Interviewer: The target is a metal-dependent hydrolase from Dermatophilus congolensis.

Target sequence: MRITRFGHSCVLFESQGARILVDPGVFSCGFEDLRDLDAVVVTHEHPDHVDVDRLAGLMEANSQAQLFTEAGLGRRMRAECGVETVDMAPGELFSVGTVMVEPVGNMHAVIYRMMERVRNTGLVFREQGGAVAYHPGDALDVVPDAVDVLCVPIAAPWSAMKETIDWVARCGARRLVPIHDGILSAGGREIFMRQIANLSVGVNDDPREWIVDAAQEPVTV

Starting minibinder: GFLRSPSDGRTAAELFEEFRRRLRAHHRALRGGTPAEAARLRRESTDAWNDWYTHLVYEFKDERDRQ

Folding the sequences together gives this model.
């Protein structure tokens, strides 16, 4: 499996038979040039995870690809954005080529107690003989079994680093991909990444490894 | 608008004041309204917050692109 970052939460997952793009949002760059996509998947409706101004052009340029969303988001996108969608739901597995995709979780992390939570669907990618990858969207309440590569929302208004560290430790993945970093300075990004990788392990253990650092540079896992 | 920056010329400050107005209405309904009214006003205040947040996302993107 190959993994490529396009900034913030936009990540491309590739196998020999599948090219799957997750969360092409407003802070993400370069995904509009992608071709031969098999699927685009949106975890939730926030603009930093889905850029509707570029999305229609992306889907036209990748006419064989399906756009997967939660049902409520899909209805609104079909009505208001002129794109076709396929509904996904937690626990309802779907295949993209040789990759089995498992939607997990229901709700975006709490932003504030007086606000209605939106839906959020994380994605587990499995392929026979391959690494298991997990992209959580904007929720840290699901810990899938046997995750090999974990996308980590390193900083967000809805998160505290202590909670992120505990979630990373519980998932247990040794190999990490930074996401949700589009509003950080370079120094801020470095501070969060170093602390998460070093503090999510025991005091005598080596830190977890950030395997995808440079944007638009594929890494084989 | 939905998944887009509001196009009506309101500033971030004006969008935040609309959110505050909706949030105050929601708080009042918790005290003296029906459950259905409180739920509607919660959704309206959340939608107003989303308009403000979406405006900030596009504002930050535009500023970053100028650099």

Designer: Every structure and outcome here comes from comparing computed models, and none is measured.

Interviewer: Is R64Y in the binder a gain, a loss or neutral for binding?

Designer: A predicted loss. Arg64, on the binder's second helix, hydrogen-bonds to the backbone of target Phe27 and Gly182. Tyrosine may be unable to reproduce those bonds, though the variant's placement is too uncertain to tell. The starting sequence remains the working design.

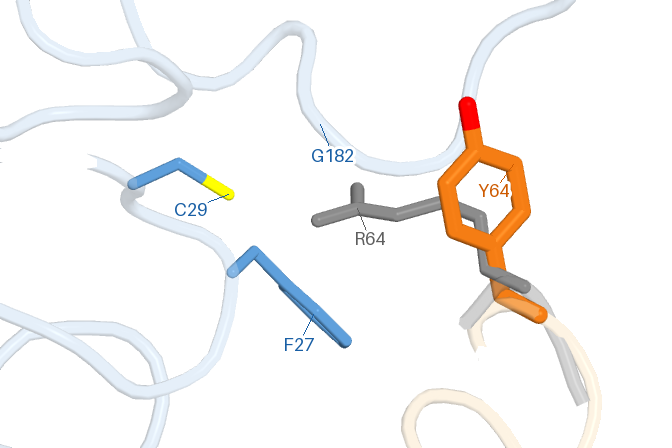
R64Y near target Phe27, Cys29 and Gly182, with the old side chain gray, the new one orange and target residues blue. Only one of the repeated predictions is pictured each time, with dashes for its possible hydrogen bonds; the text goes by what most predictions agree on, which may be fewer bonds.

Interviewer: Is R42Y good or bad for binding?

Designer: Bad, by prediction, so arginine stays. Binder Arg42, also on the second helix, hydrogen-bonds to the backbone of target Met115 and rests against Glu116. The variant has no reliable modelled position, but a rigid ring plausibly suits this loop less than a flexible hydrogen-bond donor.

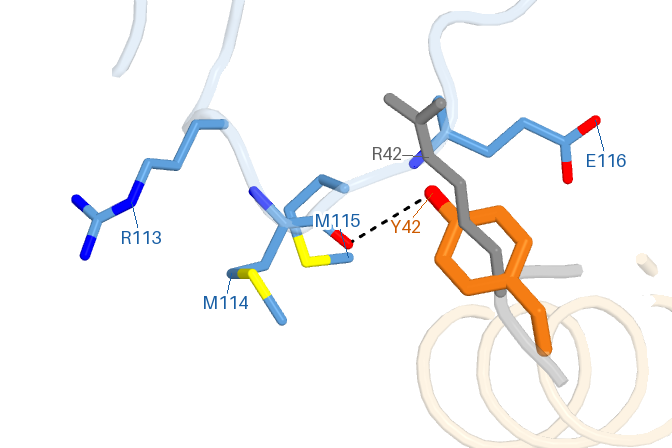
R42Y beside target Arg113, Met114, Met115 and Glu116.

Interviewer: Would you call F2M beneficial, detrimental or neutral?

Designer: Neutral in the models, and it is not kept. Phe2, in the binder's opening loop, lies against target Leu73, Arg76, Met77, Glu80 and Cys81. Methionine only grazes Arg76, while binder His26 picks up target Met114. Either that compensates, or the ring contributes less than its contacts suggest.

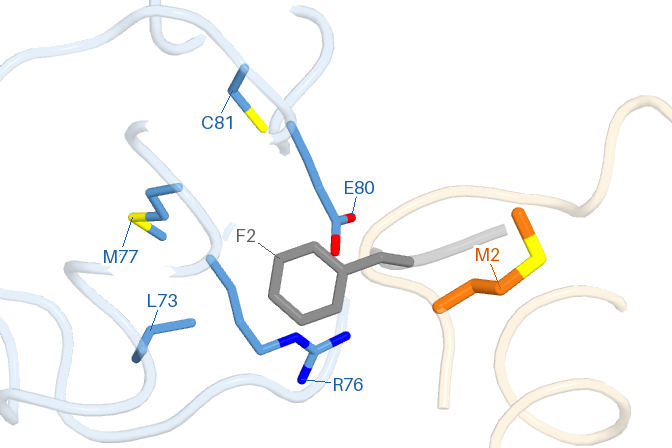
F2M with target Leu73, Arg76, Met77, Glu80 and Cys81.

Interviewer: Is H27K worth synthesizing if I want tighter binding?

Designer: Likely so, as it is predicted to bind better. Histidine and lysine both pack against target Met114 from the binder's first helix, but with lysine, binder Leu23 also meets target Tyr112. The benefit may come from how that helix settles. H27K enters the working design.

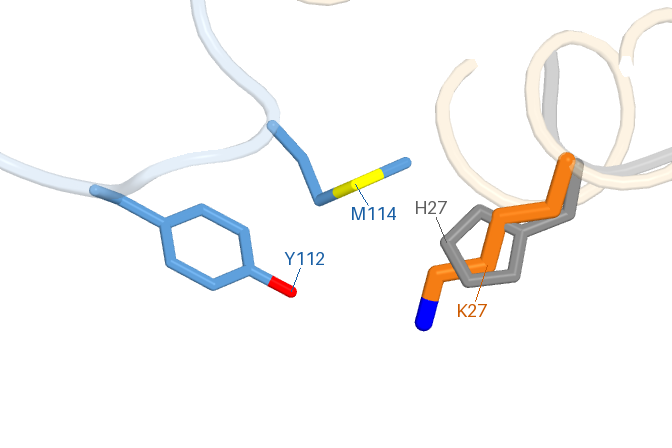
H27K beside target Tyr112 and Met114.

Interviewer: Should R42L/Y53N be avoided?

Designer: Yes, predicted binding drops sharply. In the working design, Arg42 packs against target Met115 and bonds to its backbone, while binder Tyr53 covers target His46 and Pro47 and hydrogen-bonds to Asp48. Leucine's side chain cannot donate a hydrogen bond, and asparagine lacks the ring's reach. Either could matter, but the variant cannot be placed reliably and the effects cannot be separated.

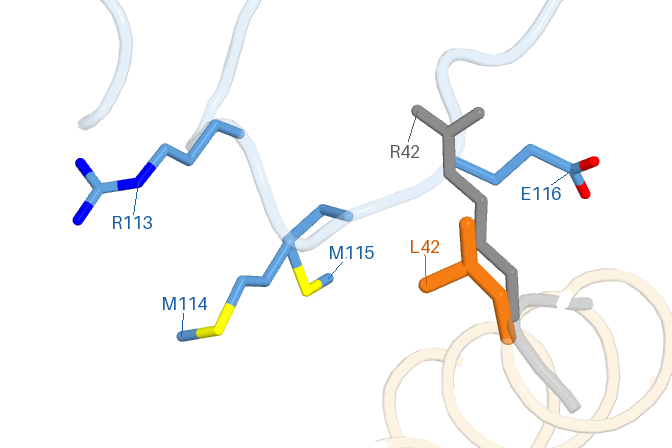
R42L near target Arg113, Met114, Met115 and Glu116.

Interviewer: Does L23W strengthen the binder's hold?

Designer: No, modelled binding gets weaker, so leucine stays. Leu23 on the binder's first helix fits against target Tyr112 and Met114. Tryptophan may be too bulky there, although no dependable structure shows where it would sit.

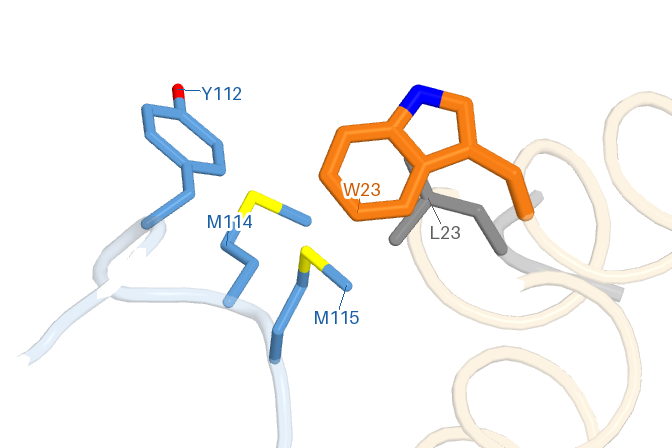
L23W with target Tyr112, Met114 and Met115.

Interviewer: Gain, loss or neutral for L3Q?

Designer: Neutral, as computed. Leu3 in the binder's loop contacts target Val52 and Met77, whereas glutamine only brushes Glu80. Binder Phe2 trades target Glu45 for Val52, binder Arg4 leaves that valine, and binder Tyr58 gains a hydrogen bond to target Asp51. These shifts may offset one another. The working design keeps leucine.

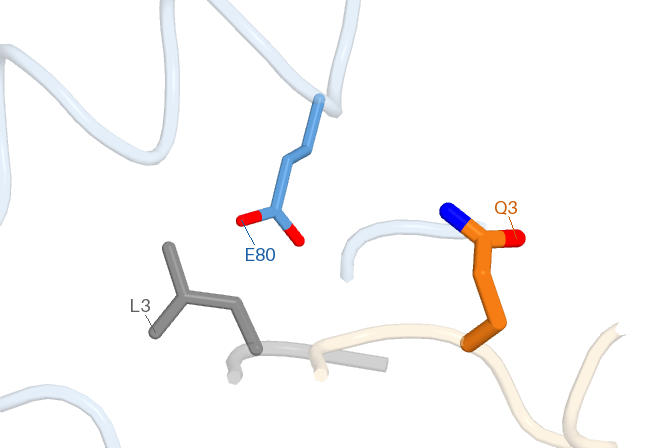
L3Q near target Glu80, with the old binder laid onto the new pose.

Interviewer: Good or bad for binding: F2W?

Designer: Neither, the prediction says, and it is not adopted. In the working design, Phe2 touches target Glu45, Leu73, Arg76 and Glu80. Tryptophan merely skims the last two. As with methionine, packing shrinks without an evident cost, suggesting that this side chain carries little of the interface.

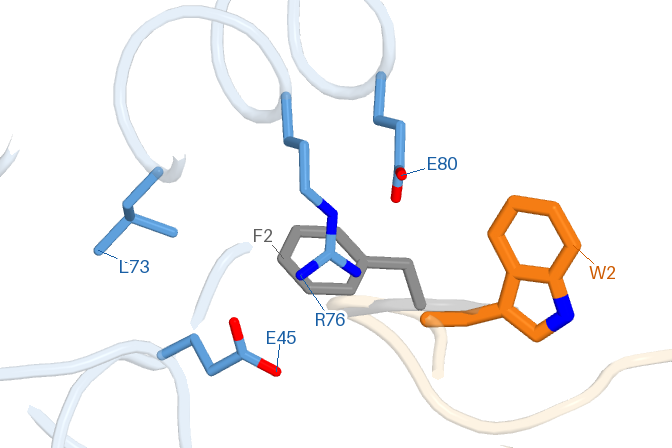
F2W beside target Glu45, Leu73, Arg76 and Glu80.

Interviewer: Which label fits F60D: beneficial, detrimental or neutral?

Designer: Detrimental to predicted binding. Phe60, late in the binder's second helix, sits against target Phe27 and Ile183, while aspartate hardly reaches Phe27. A short, charged group probably suits this hydrophobic patch poorly. The binder's loop also shifts: Phe2 loses contacts, and the backbones of Gly1 and Leu3 bond to target Arg76 and Glu80, respectively. The working design is unchanged.

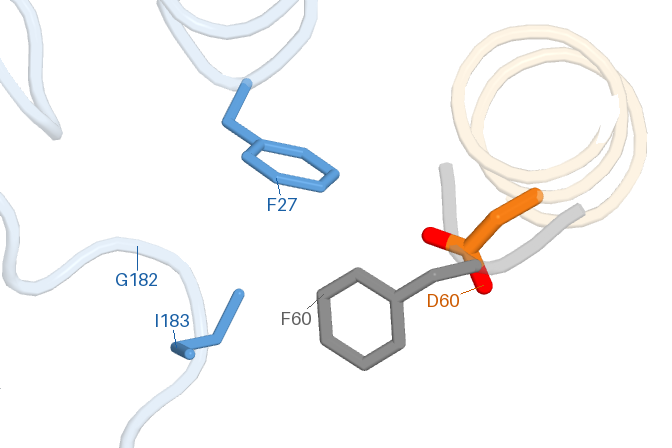
F60D with target Phe27, Gly182 and Ile183.

Interviewer: Would F2Q/K61F be worth making for tighter binding?

Designer: No, it is expected to bind far worse. It replaces both binder Phe2, with its contacts around target Leu73 and Arg76, and binder Lys61, which leans on target Val26. No trustworthy arrangement emerges. The earlier tolerance at position 2 casts suspicion on K61F, but this trial does not isolate it.

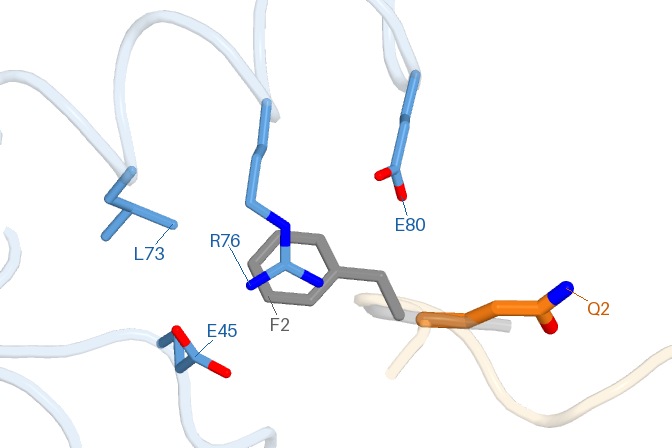
F2Q near target Glu45, Leu73, Arg76 and Glu80.

Interviewer: Should I avoid F2G/N50R?

Designer: No, the pair boosts predicted binding and joins the working design. Asn50 on the binder's second helix scarcely meets target Glu45 and His46. The longer, positive arginine packs against Glu45 and forms a salt bridge, despite lying near the target's positive Arg76. Glycine gives up most of binder Phe2's contacts, while binder Leu3 leaves target Val52 for Glu80 and binder Tyr58 bonds to target Asp51. The salt bridge is a plausible contributor, but the credit belongs to the pair.

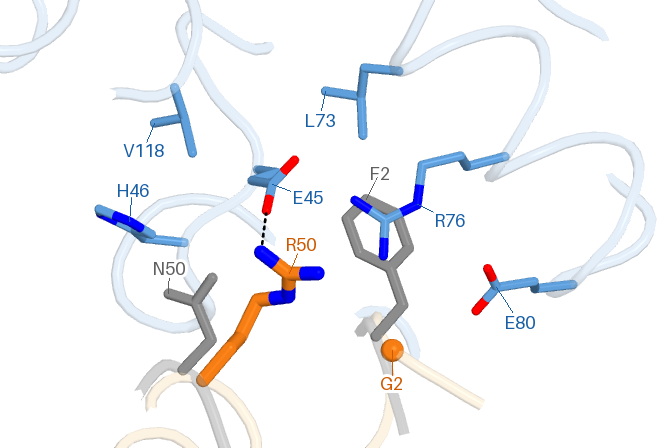
F2G/N50R among target Glu45, His46, Leu73, Arg76 and Glu80.

Interviewer: Is R42Q/Y58E a gain, a loss or neutral?

Designer: A large computed loss, so neither is kept. Glutamine preserves binder Arg42's packing against target Met115 and Glu116. Binder Tyr58, however, touches target Val26 and bonds to Asp51, and glutamate loses both while bringing negative charge near Asp53. Binder Lys61 gains a salt bridge to target Asp51 but approaches positive Arg54. Repulsion and lost packing may explain the result, though R42Q could contribute.

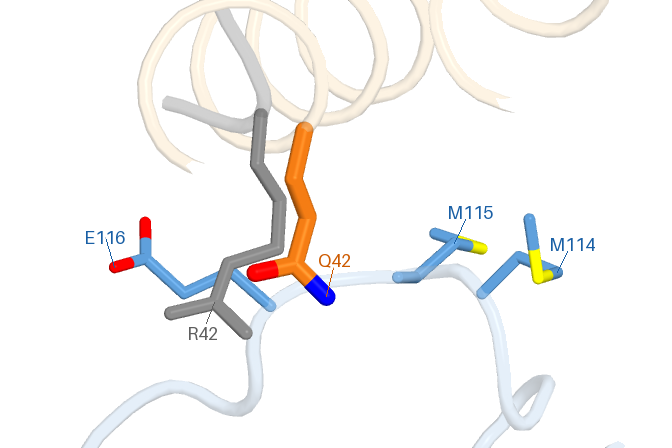
R42Q beside target Met114, Met115 and Glu116.

Interviewer: Is T46N/R64G good or bad for binding?

Designer: Bad in the models, and the pair is set aside. Asparagine retains binder Thr46's hydrogen bond to the backbone of target Glu116, but glycine loses binder Arg64's hold on target Phe27. Binder Arg43, Tyr53 and Phe60 also lose contacts with target Glu116, Asp48 and Ile183, respectively, although binder Tyr58 gains some from target Asp51 to Asp53. The changes are too dispersed to blame on one substitution.

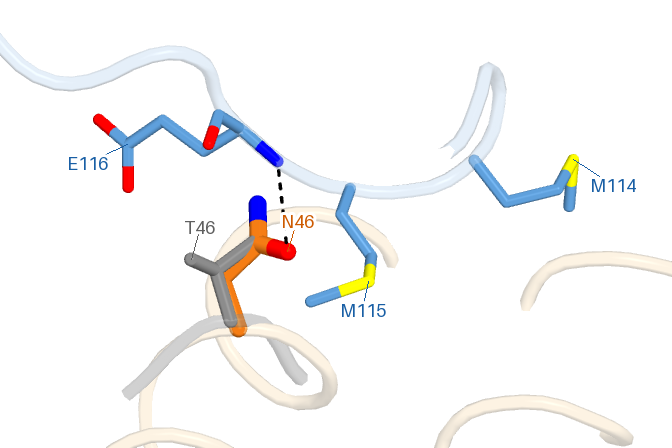
T46N with target Met114, Met115 and Glu116.

Interviewer: Beneficial, detrimental or neutral for Y58T?

Designer: Detrimental, by prediction, so tyrosine stays. Threonine makes no lasting target contact, whereas binder Tyr58 reaches target Val26 and Asp51. Binder Phe60 also loses target Ile183, and binder Lys61 nears the like-charged target Arg54. A hydroxyl alone seems insufficient without the ring's length and surface.

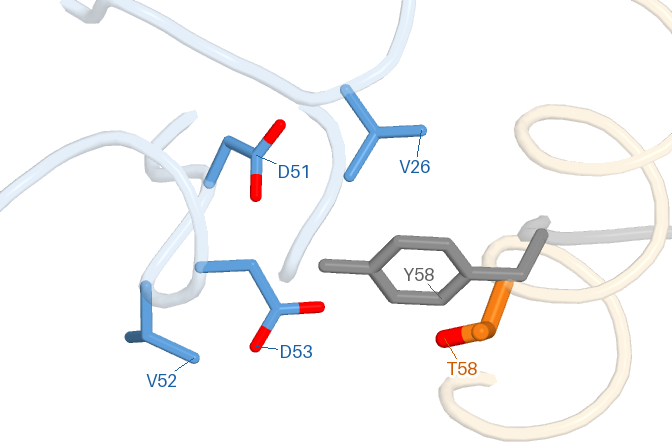
Y58T near target Val26, Asp51, Val52 and Asp53.

Interviewer: Is R50L worth synthesizing for a tighter binder?

Designer: No, it is predicted to bind worse. Leucine makes only glancing contact with target Glu45, His46 and Pro47, and the salt bridge to Glu45 disappears. This suggests that binder Arg50 gains more from that glutamate than it loses by sitting near target Arg76. Arginine stays.

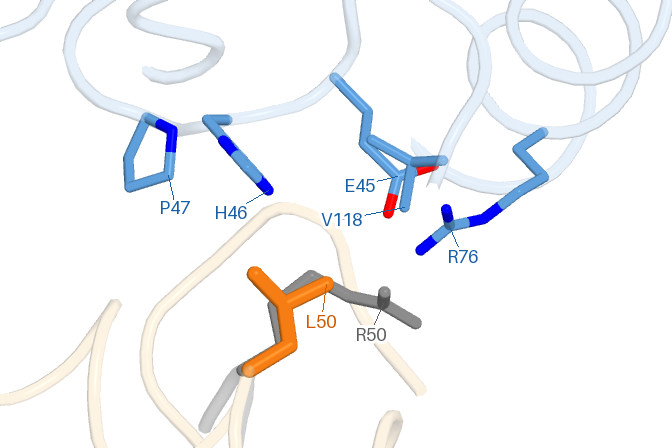
R50L beside target Glu45, His46, Pro47 and Arg76.

Interviewer: Should T46I/F60T be avoided?

Designer: Yes, computed binding falls steeply. Isoleucine lacks the hydroxyl that lets binder Thr46 bond to the backbone of target Glu116, and threonine offers target Phe27 and Ile183 less hydrophobic surface than binder Phe60 does. Both explanations are inferences, since the variant's position is unresolved and the substitutions come together.

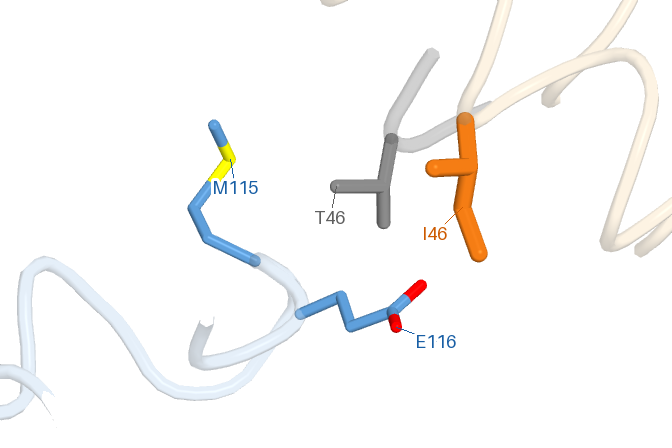
T46I with target Met115 and Glu116.

Interviewer: Does F60I strengthen how the binder holds the target?

Designer: Yes, predicted binding strengthens greatly, and the working design takes it. Isoleucine keeps the contact with target Phe27 but not Ile183, and binder Arg64 lets go of target Phe27. Meanwhile binder Tyr53 packs against target Asp48, and binder Tyr58 packs against target Asp51 and bonds to the backbone of Val52. A compact hydrophobic side chain may let the helix seat better. Yet similar Tyr58 contacts appear with T46N/R64G, so contacts do not fully explain the size of the gain.

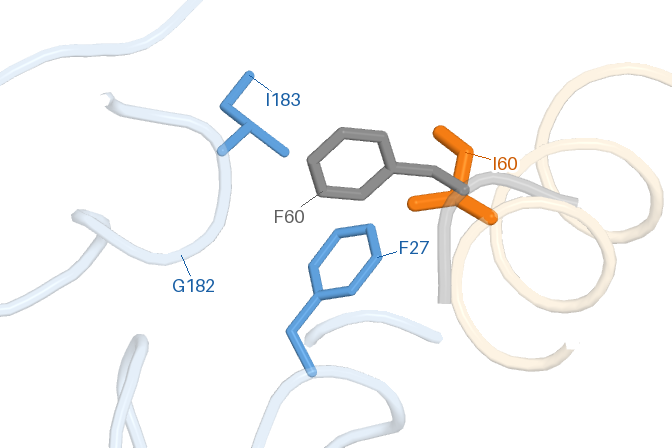
F60I near target Phe27, Gly182 and Ile183.

Interviewer: Which design ranks best overall?

Designer: The one carrying F2G/H27K/N50R/F60I. It is predicted to bind far better than the start, and its interface is modelled with confidence.

Final sequence: GGLRSPSDGRTAAELFEEFRRRLRAHKRALRGGTPAEAARLRRESTDAWRDWYTHLVYEIKDERDRQ

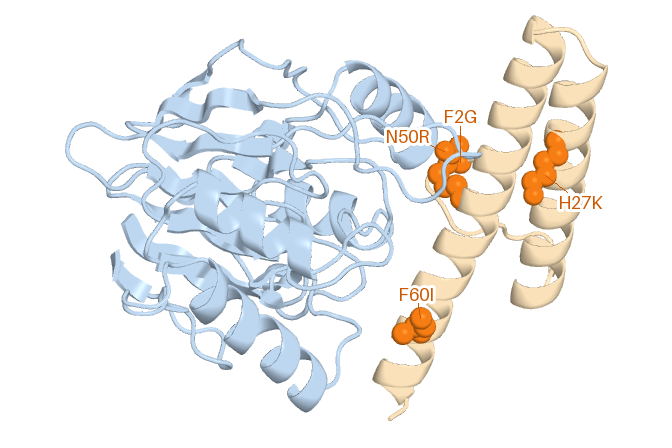
The whole final complex, with the target pale blue, the binder pale orange and the side chains changed by F2G/H27K/N50R/F60I as orange spheres.

Interviewer: What does this target want from a binder?

Designer: The predictions favor an interface carried mainly by the binder's second helix, lying across the target's loops. They favor a long, positive side chain at binder position 50 for target Glu45, and a compact hydrophobic one at 60 for target Phe27. Tyrosines at binder positions 53 and 58 combine packing with hydrogen bonds to target Asp48 and Asp51. Binder Arg42, Thr46 and Arg64 supply hydrogen bonds to the target's backbone, though the evidence for Thr46 and Tyr53 comes only from paired substitutions. Binder Trp49 and Val57 add hydrophobic packing, but no trial varies them.

On the first helix, the models prefer Leu23 and Lys27 against target Met114. The binder's opening loop appears more forgiving at positions 2 and 3. The predictions argue against tyrosine at binder positions 42 and 64, tryptophan at 23, leucine at 50 and a short side chain at 58. They also disfavor negative charge facing target Phe27, and probably beside target Asp53.